How does a binder grip a surface where greasy side chains lie among charges and exposed backbone? That is the problem posed by this site on an endonuclease from an unclassified Alphabaculovirus. The binder is a nanobody, and each step makes one or two swaps in the parent sequence, the best design so far. Structures and outcomes alike are computed predictions, not laboratory measurements.

Target: MFDNRLYSIYIIQTDKNQYYTGITSNVKKRFQQHVNGNGAKFLKCKNKIELVFQTPYTMCLSCSLKVEKKIKKRTKAFKIKLIKGCVDITKLVPPICRKRLCK

Starting nanobody: QVQLQESGGGLVQAGGSLRLSCAVSGSSVDDLRVGWYRQAPGKQREFVASIGVFGTTRYRDSVKGRFTISRDNAKNTVYLQMNSLKPEDTAVYYCNARVYYRWSPSEPGDYWGQGTQVTVSS

This is the structural model for those sequences.
């Protein structure tokens, strides 16, 4: 009914240097689902995937979905800068949700 | 904070083997993406191999099948086993660690070791 879980935004790199953005309340479990072929369609049939970025679990589902959507629209170059720590991802968070980012 | 110390370099004849070590302090090795890069004189630093936080390995095509990266959590160390070495493998080899778990860019994302020389003679 009501989802009180906090979510991480994560990025997976494929063996073809493609970047998949997702959200989850459990990155390790979700990563294993992707490895087993029970996850995202984009990641099916990829030989190797690697977790290359994750946030702490500090956003509600609604805000995490909005941030995920914003990141998915960005270029590959932007995602690489984000992974390298050159981007302040908090600037993508809706103002109402920013207070929860430092938990 | 995170410190990386490479060892295991040296002079070896073509066809020989070396094992490089990257000892990690200041963090657990399984919380980091650890990789090896190399730089020959007059060339740009290039990727060699990496091991991700959940164990995914990656290799530069020219070393695939000859080099093996591995992680020993008990010793907090990453190894690069280099077999069938060629003169073109001659370079300074650098260990790199990348923090993947972050929210703010205020902390460094990458850490580098001092490098270890590998020289492969013909």
């Amino acid at each position: 009914m009501f989802d009180n879980r906090l979510y991480s935004i994560y990025i997976i790199q494929t063996d073809k240097n493609q970047y998949y953005t997702g959200i989850t309340s459990n990155v390790k479990k979700r990563f294993q689902q992707h490895v087993n072929g029970n996850g995202a369609k984009f990641l099916k049939c990829k030989n190797k995937i690697e977790l290359v970025f994750q946030t702490p679990y500090t956003m509600c589902l609604s805000c995490s979905l909005k941030v995920e959507k914003k990141i998915k629209k960005r270029t590959k170059a932007f995602k690489i800068k984000l992974i390298k720590g050159c981007v302040d991802i908090t600037k993508l968070v809706p103002p109402i949700c920013r207070k929860r980012l430092c938990k | 904070q995170v410190q990386l110390q490479e060892s295991g370099g040296g002079l070896v004849q073509a066809g020989g083997s070396l094992r490089l070590s990257c000892a990690v302090s200041g963090s657990s090795v399984d919380d980091l993406r650890v990789g090896w890069y190399r730089q020959a004189p007059g060339k740009q630093r290039e990727f060699v191999a990496s091991i991700g936080v959940f164990g995914t390995t990656r290799y530069r095509d020219s070393v695939k099948g000859r080099f093996t990266i591995s992680r020993d959590n008990a010793k907090n160390t990453v190894y690069l086993q280099m077999n069938s070495l060629k003169p073109e493998d001659t370079a300074v080899y650098y260990c790199n660690a990348r923090v993947y778990y972050r929210w703010s860019p205020s902390e460094p994302g990458d850490y580098w070791g001092q490098g270890t020389q590998v020289t492969v003679s013909s």

Numbering is sequential along each chain, with no antibody scheme applied.

The binder's S104 and E107, in CDR3, make no steady contact with the target. Are S104->G and E107->L together predicted to be an improvement or a regression? An improvement, and both are carried forward. The new residues only graze the target, but the binder's G109 gains a backbone hydrogen bond with target K84. The loop may settle more easily, though neither swap can be credited alone.

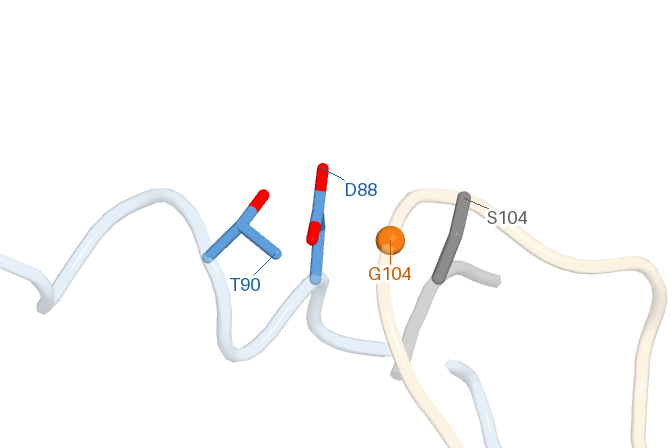
S104->G near target D88 and T90, with the old side chain gray, the new one orange and target residues blue. Only one of the repeated predictions is pictured each time, with dashes for its possible hydrogen bonds; only those that persist from model to model count as bonds in the text.

Does P105->A, replacing a CDR3 proline that brushes target D88, enhance modelled binding? No, it is essentially unaltered, and the parent stays. Alanine packs against D88, suggesting that the rigid ring is dispensable.

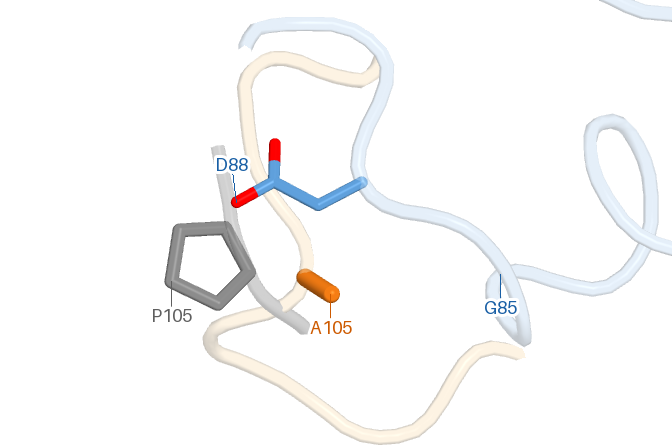
P105->A beside target G85 and D88.

In CDR3, Y100 packs against target L51, F53 and Q54, while R102 lies on F53 and G85 and hydrogen-bonds to the backbone of I83. Both pair their backbones with Q54. Are Y100->F and R102->L together likely to harm binding? Yes, the prediction is worse. Phenylalanine touches target V52 and F53, leucine reaches I89, and those hydrogen bonds disappear. Greasier side chains apparently do not compensate, although the blame cannot be divided.

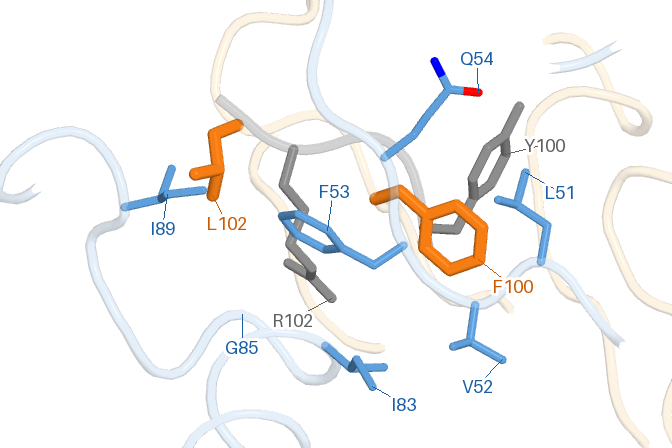
Y100->F and R102->L among target L51, F53, Q54, G85 and I89.

Now Y100->F, on that same patch, accompanies P105->G beside target D88. Is this an improvement or a regression? A predicted regression. Glycine forms backbone hydrogen bonds with target G85 and V87, but F100 again lacks the one with Q54. That recurring loss casts suspicion on phenylalanine without isolating it.

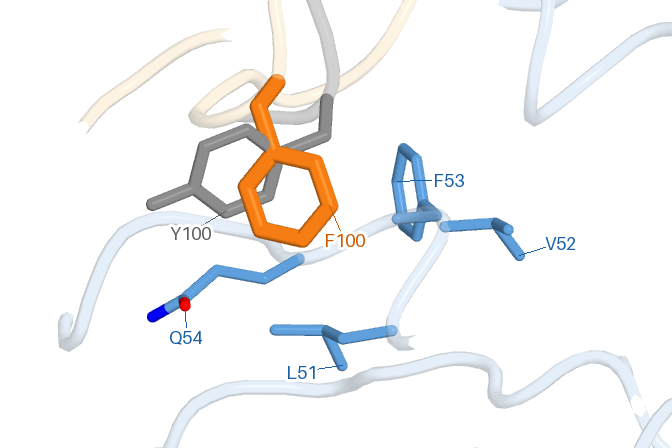
Y100->F against target L51, V52, F53 and Q54.

In CDR2, R58 forms a salt bridge with target E50 and a hydrogen bond to the backbone of Q13. Does R58->N enhance binding? No, predicted binding falls sharply. Asparagine hardly reaches target K48 and E50, and the binder's T56 loses its hold on K48, I49 and E50. A short side chain seems to leave this part of the loop unsupported.

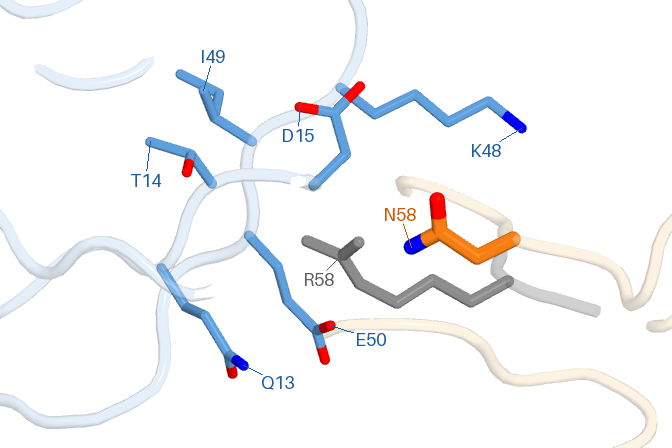
R58->N near target Q13, K48 and E50.

The binder's L107 just grazes target G85. Is L107->I likely to be harmful? No, likely neutral, and leucine stays. Isoleucine makes no steady contact, so branching probably matters little at this peripheral position.

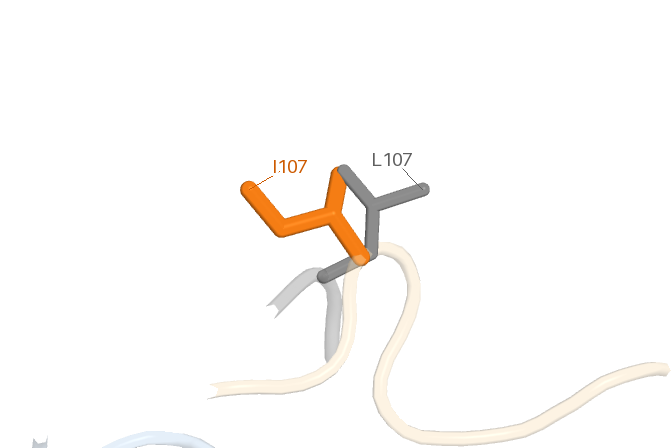
L107->I, with no target residue close enough to draw.

The backbone of CDR2's T57 hydrogen-bonds to target K48. Is T57->N expected to improve on the parent sequence? No, it is a regression. That bond survives, but the binder's V53, T56 and R58 lose contacts. Threonine's branched side chain, well suited to an extended backbone, may keep its neighbors aligned.

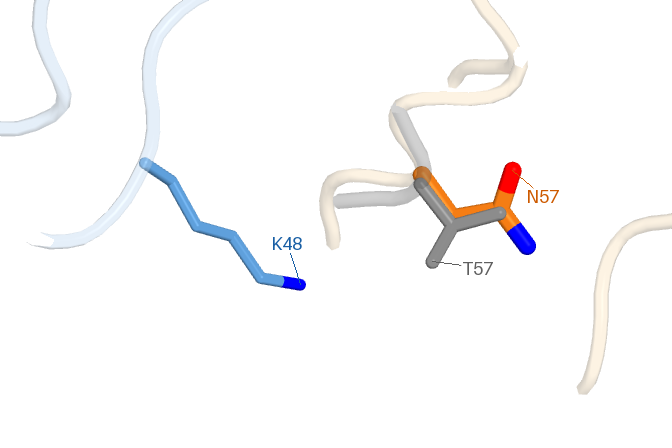
T57->N beside target K48.

Does R58->Y, replacing the arginine that engages target E50 and Q13, enhance modelled binding? No, it reduces it. Tyrosine packs against target K48 and E50 and hydrogen-bonds to the backbone of I49, but the salt bridge goes, and the binder's T56 loses its packing on K48 and E50. The ring may be competing with its neighbor.

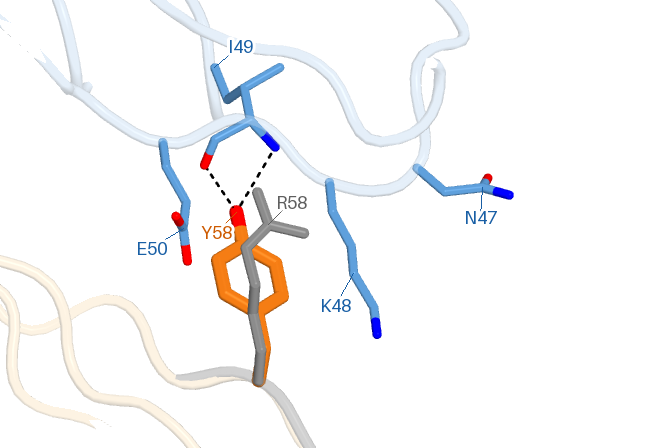
R58->Y near target K48, I49 and E50, with the old binder laid onto the new pose.

Is R58->F, at the same contact with target E50 and Q13, likely to be harmful? No, likely neutral, and arginine stays. Phenylalanine packs against target D15, K48 and E50, while the binder's F54 and T56 gain backbone hydrogen bonds to E50. Even the binder's R33 gives up its salt bridge to E50, so packing and backbone bonding can apparently replace charge pairing. Unlike asparagine and tyrosine, phenylalanine keeps T56 well engaged.

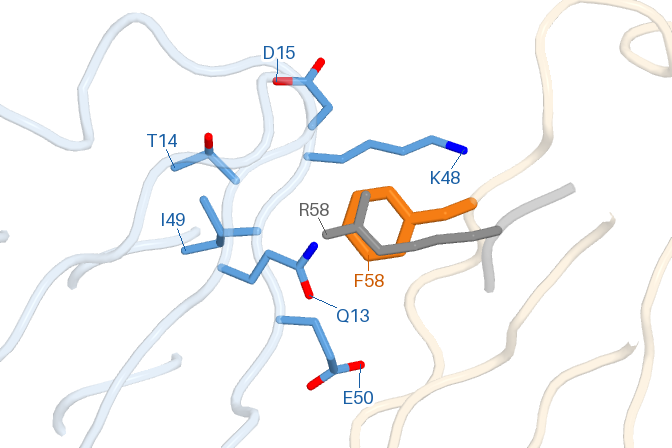
R58->F near target D15, K48 and E50.

CDR2's F54 covers target V27, K28, F31 and L51. Is F54->L an improvement or a regression? Neither; it is predicted to perform on par and is not kept. Leucine retains only F31 and L51, suggesting that this hydrophobic patch does not require an aromatic ring.

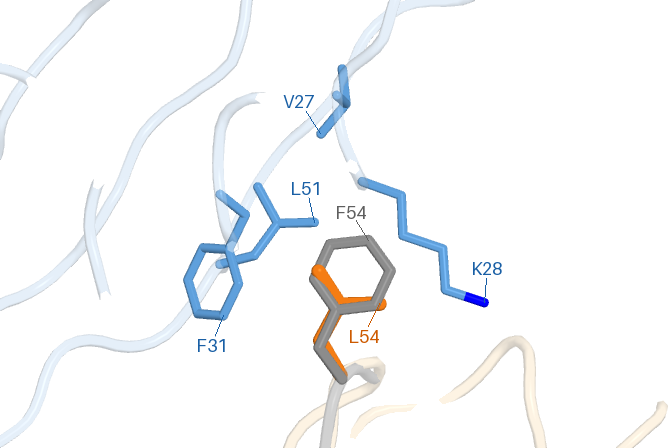
F54->L against target V27, K28, F31 and L51.

CDR3's V99 lightly touches target I83. Does V99->P enhance binding? Yes, by prediction, and it joins the parent sequence. Proline touches I83 just as lightly, but the binder's R98 and R102 gain contacts with target K84, and P108 with C86. By restricting the backbone, proline may hold the loop in a useful shape.

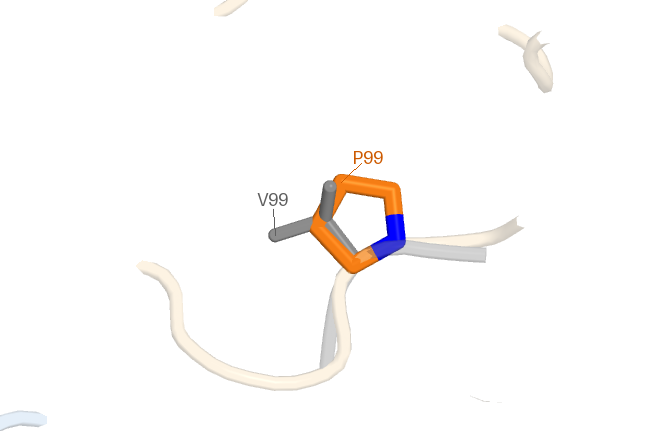
V99->P, with no target residue within drawing distance.

CDR3's W103 packs against target T55, P56, T58, M59, I89 and T90. Is W103->R likely to be harmful? Yes, severely so in the prediction. The variant cannot be placed on the target with confidence, so no contacts can be read. A flexible, charged chain is probably a poor substitute for a broad ring on this largely nonpolar surface.

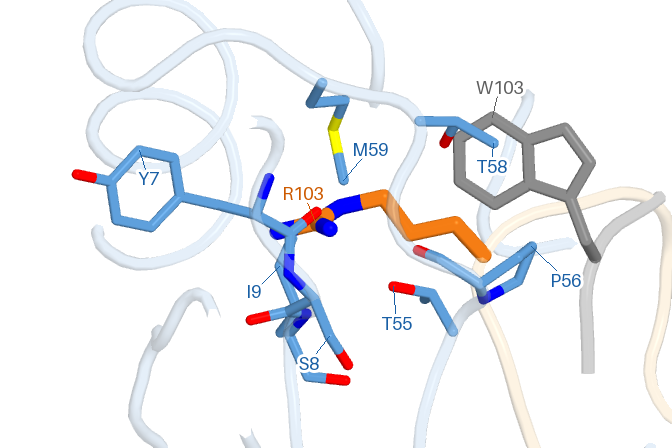
W103->R near target T55, P56, T58 and M59, with the variant laid onto the earlier design's pose.

The binder's R102 now hydrogen-bonds to the backbones of target I83 and K84, while P105 still brushes D88. Are R102->Y and P105->S an improvement or a regression? A large predicted regression. Tyrosine keeps the packing on target F53 and G85 and the pairing with Q54, but trades the I83 and K84 bonds for one to G85; serine makes no steady contact. Arginine's ability to donate hydrogen bonds to backbone carbonyls may be missed, though serine could share the blame.

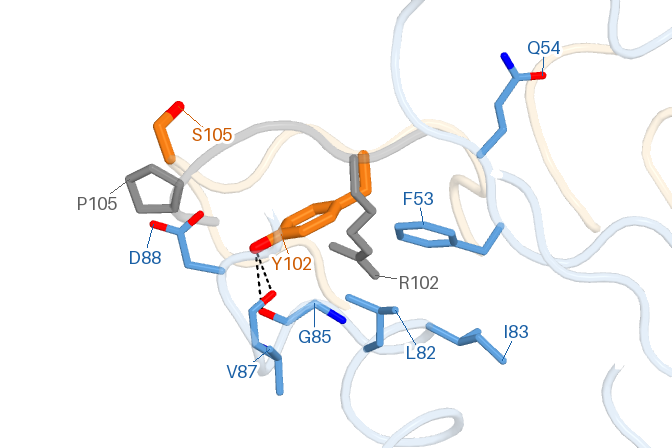
R102->Y and P105->S near target F53, Q54, I83, G85 and D88.

Does W103->N, on the surface around target P56, M59 and I89, enhance modelled binding? No, it reduces it. Asparagine touches only P56, and the binder's P108 and G109 lose contacts too. Even an uncharged replacement falls short, pointing to tryptophan's broad nonpolar coverage.

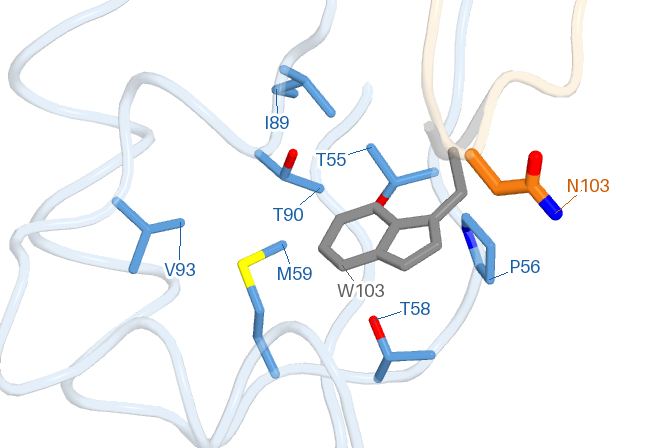
W103->N among target T55, P56, M59, I89 and T90.

The binder's G104 skims target D88 and T90. Is G104->L likely to harm binding? Yes, likely harmful. Leucine adds only glancing contacts with target G85 and V87, while the binder's R98 loses its packing on K84 and W103 its packing on T58. This bend may need glycine's small size or flexibility.

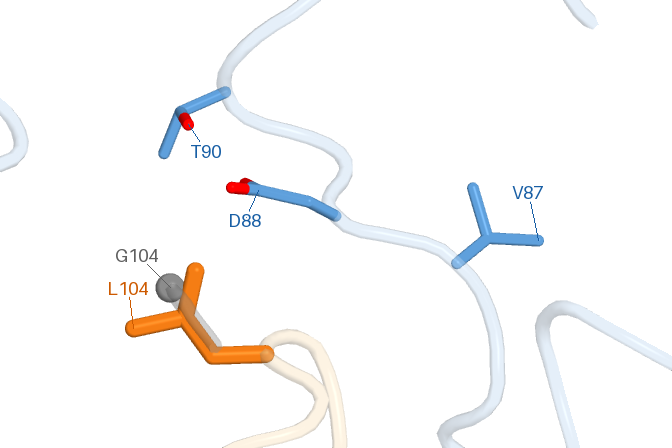
G104->L near target V87, D88 and T90.

CDR3's Y101 rests on target Q54, T55 and P56. Is Y101->L an improvement or a regression? A predicted improvement, and it is carried forward. Leucine touches the same residues, and the binder's R102 gains packing on target K84. A smaller nonpolar side chain may fit more comfortably, but the contacts explain little.

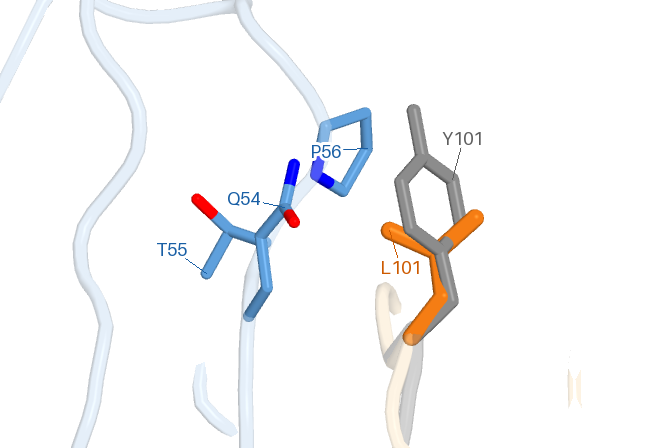
Y101->L against target Q54, T55 and P56.

Does F54->V, on the patch formed by target V27, K28, F31 and L51, enhance binding? No, predicted binding drops steeply. Valine retains F31 and L51, just as the tolerated leucine does, so the contact partners cannot explain the gap. Its shorter side chain, branched close to the backbone, may fill the space poorly.

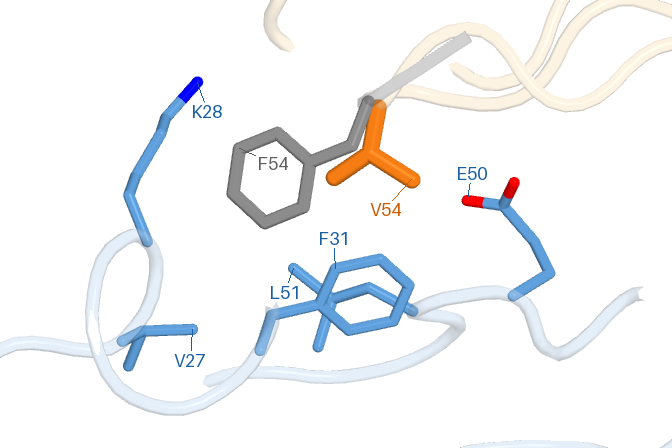
F54->V near target V27, K28, F31 and L51.

The binder's L107 now grazes target K84 and G85. Is L107->M likely to be harmful? No, likely neutral, and leucine stays. Methionine gains a backbone hydrogen bond with G85 while the binder's G109 loses its bond with K84, plausibly an even exchange.

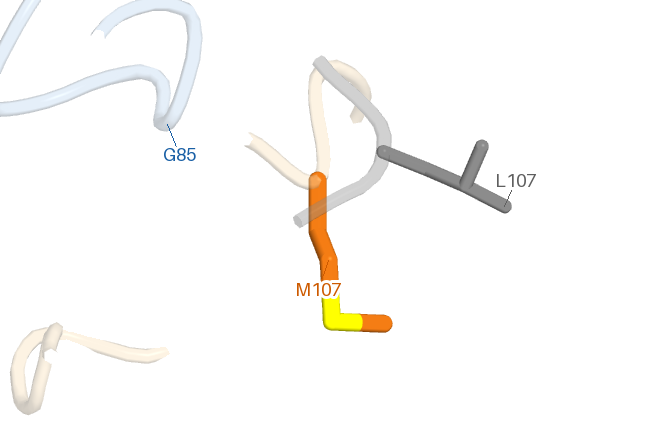
L107->M beside target G85.

The best design overall carries S104->G, E107->L, V99->P and Y101->L. Its modelled interface is confident, and it is predicted to bind far better than the starting nanobody.

Final nanobody: QVQLQESGGGLVQAGGSLRLSCAVSGSSVDDLRVGWYRQAPGKQREFVASIGVFGTTRYRDSVKGRFTISRDNAKNTVYLQMNSLKPEDTAVYYCNARPYLRWGPSLPGDYWGQGTQVTVSS

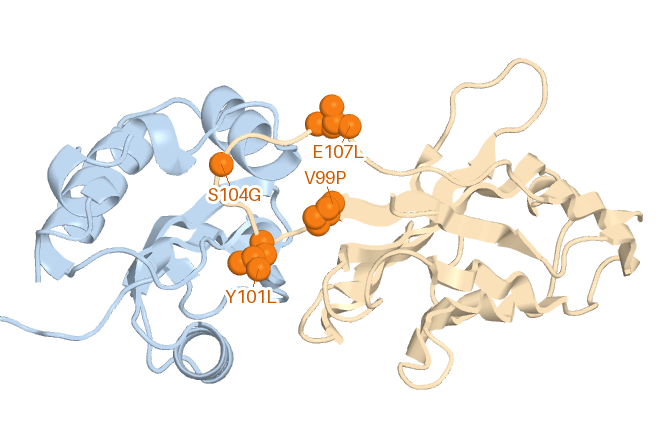
The final complex, with the target pale blue, the binder pale orange and the side chains that differ from the start as orange spheres.

What, then, does this target want? The predictions favor hydrophobic anchors linked by backbone hydrogen bonds. Binder position 103 calls for tryptophan over target P56, M59 and I89, and position 54 for phenylalanine or leucine against F31 and L51. Between them, the favored design pairs the binder's Y100 and R102 with the backbone of target Q54, and R102 also reaches the backbone of I83; the evidence for keeping both comes only from double swaps. Near target K48 and E50, the binder does best with threonine at 57 and arginine or phenylalanine at 58.

The predictions also favor shaping CDR3 with proline at 99 and glycine at 104, and placing leucine at 101. Position 107 accepts several nonpolar side chains, and 105 accepts alanine. They argue against arginine or asparagine at 103, valine at 54, asparagine at 57 or 58, tyrosine at 58 and leucine at 104.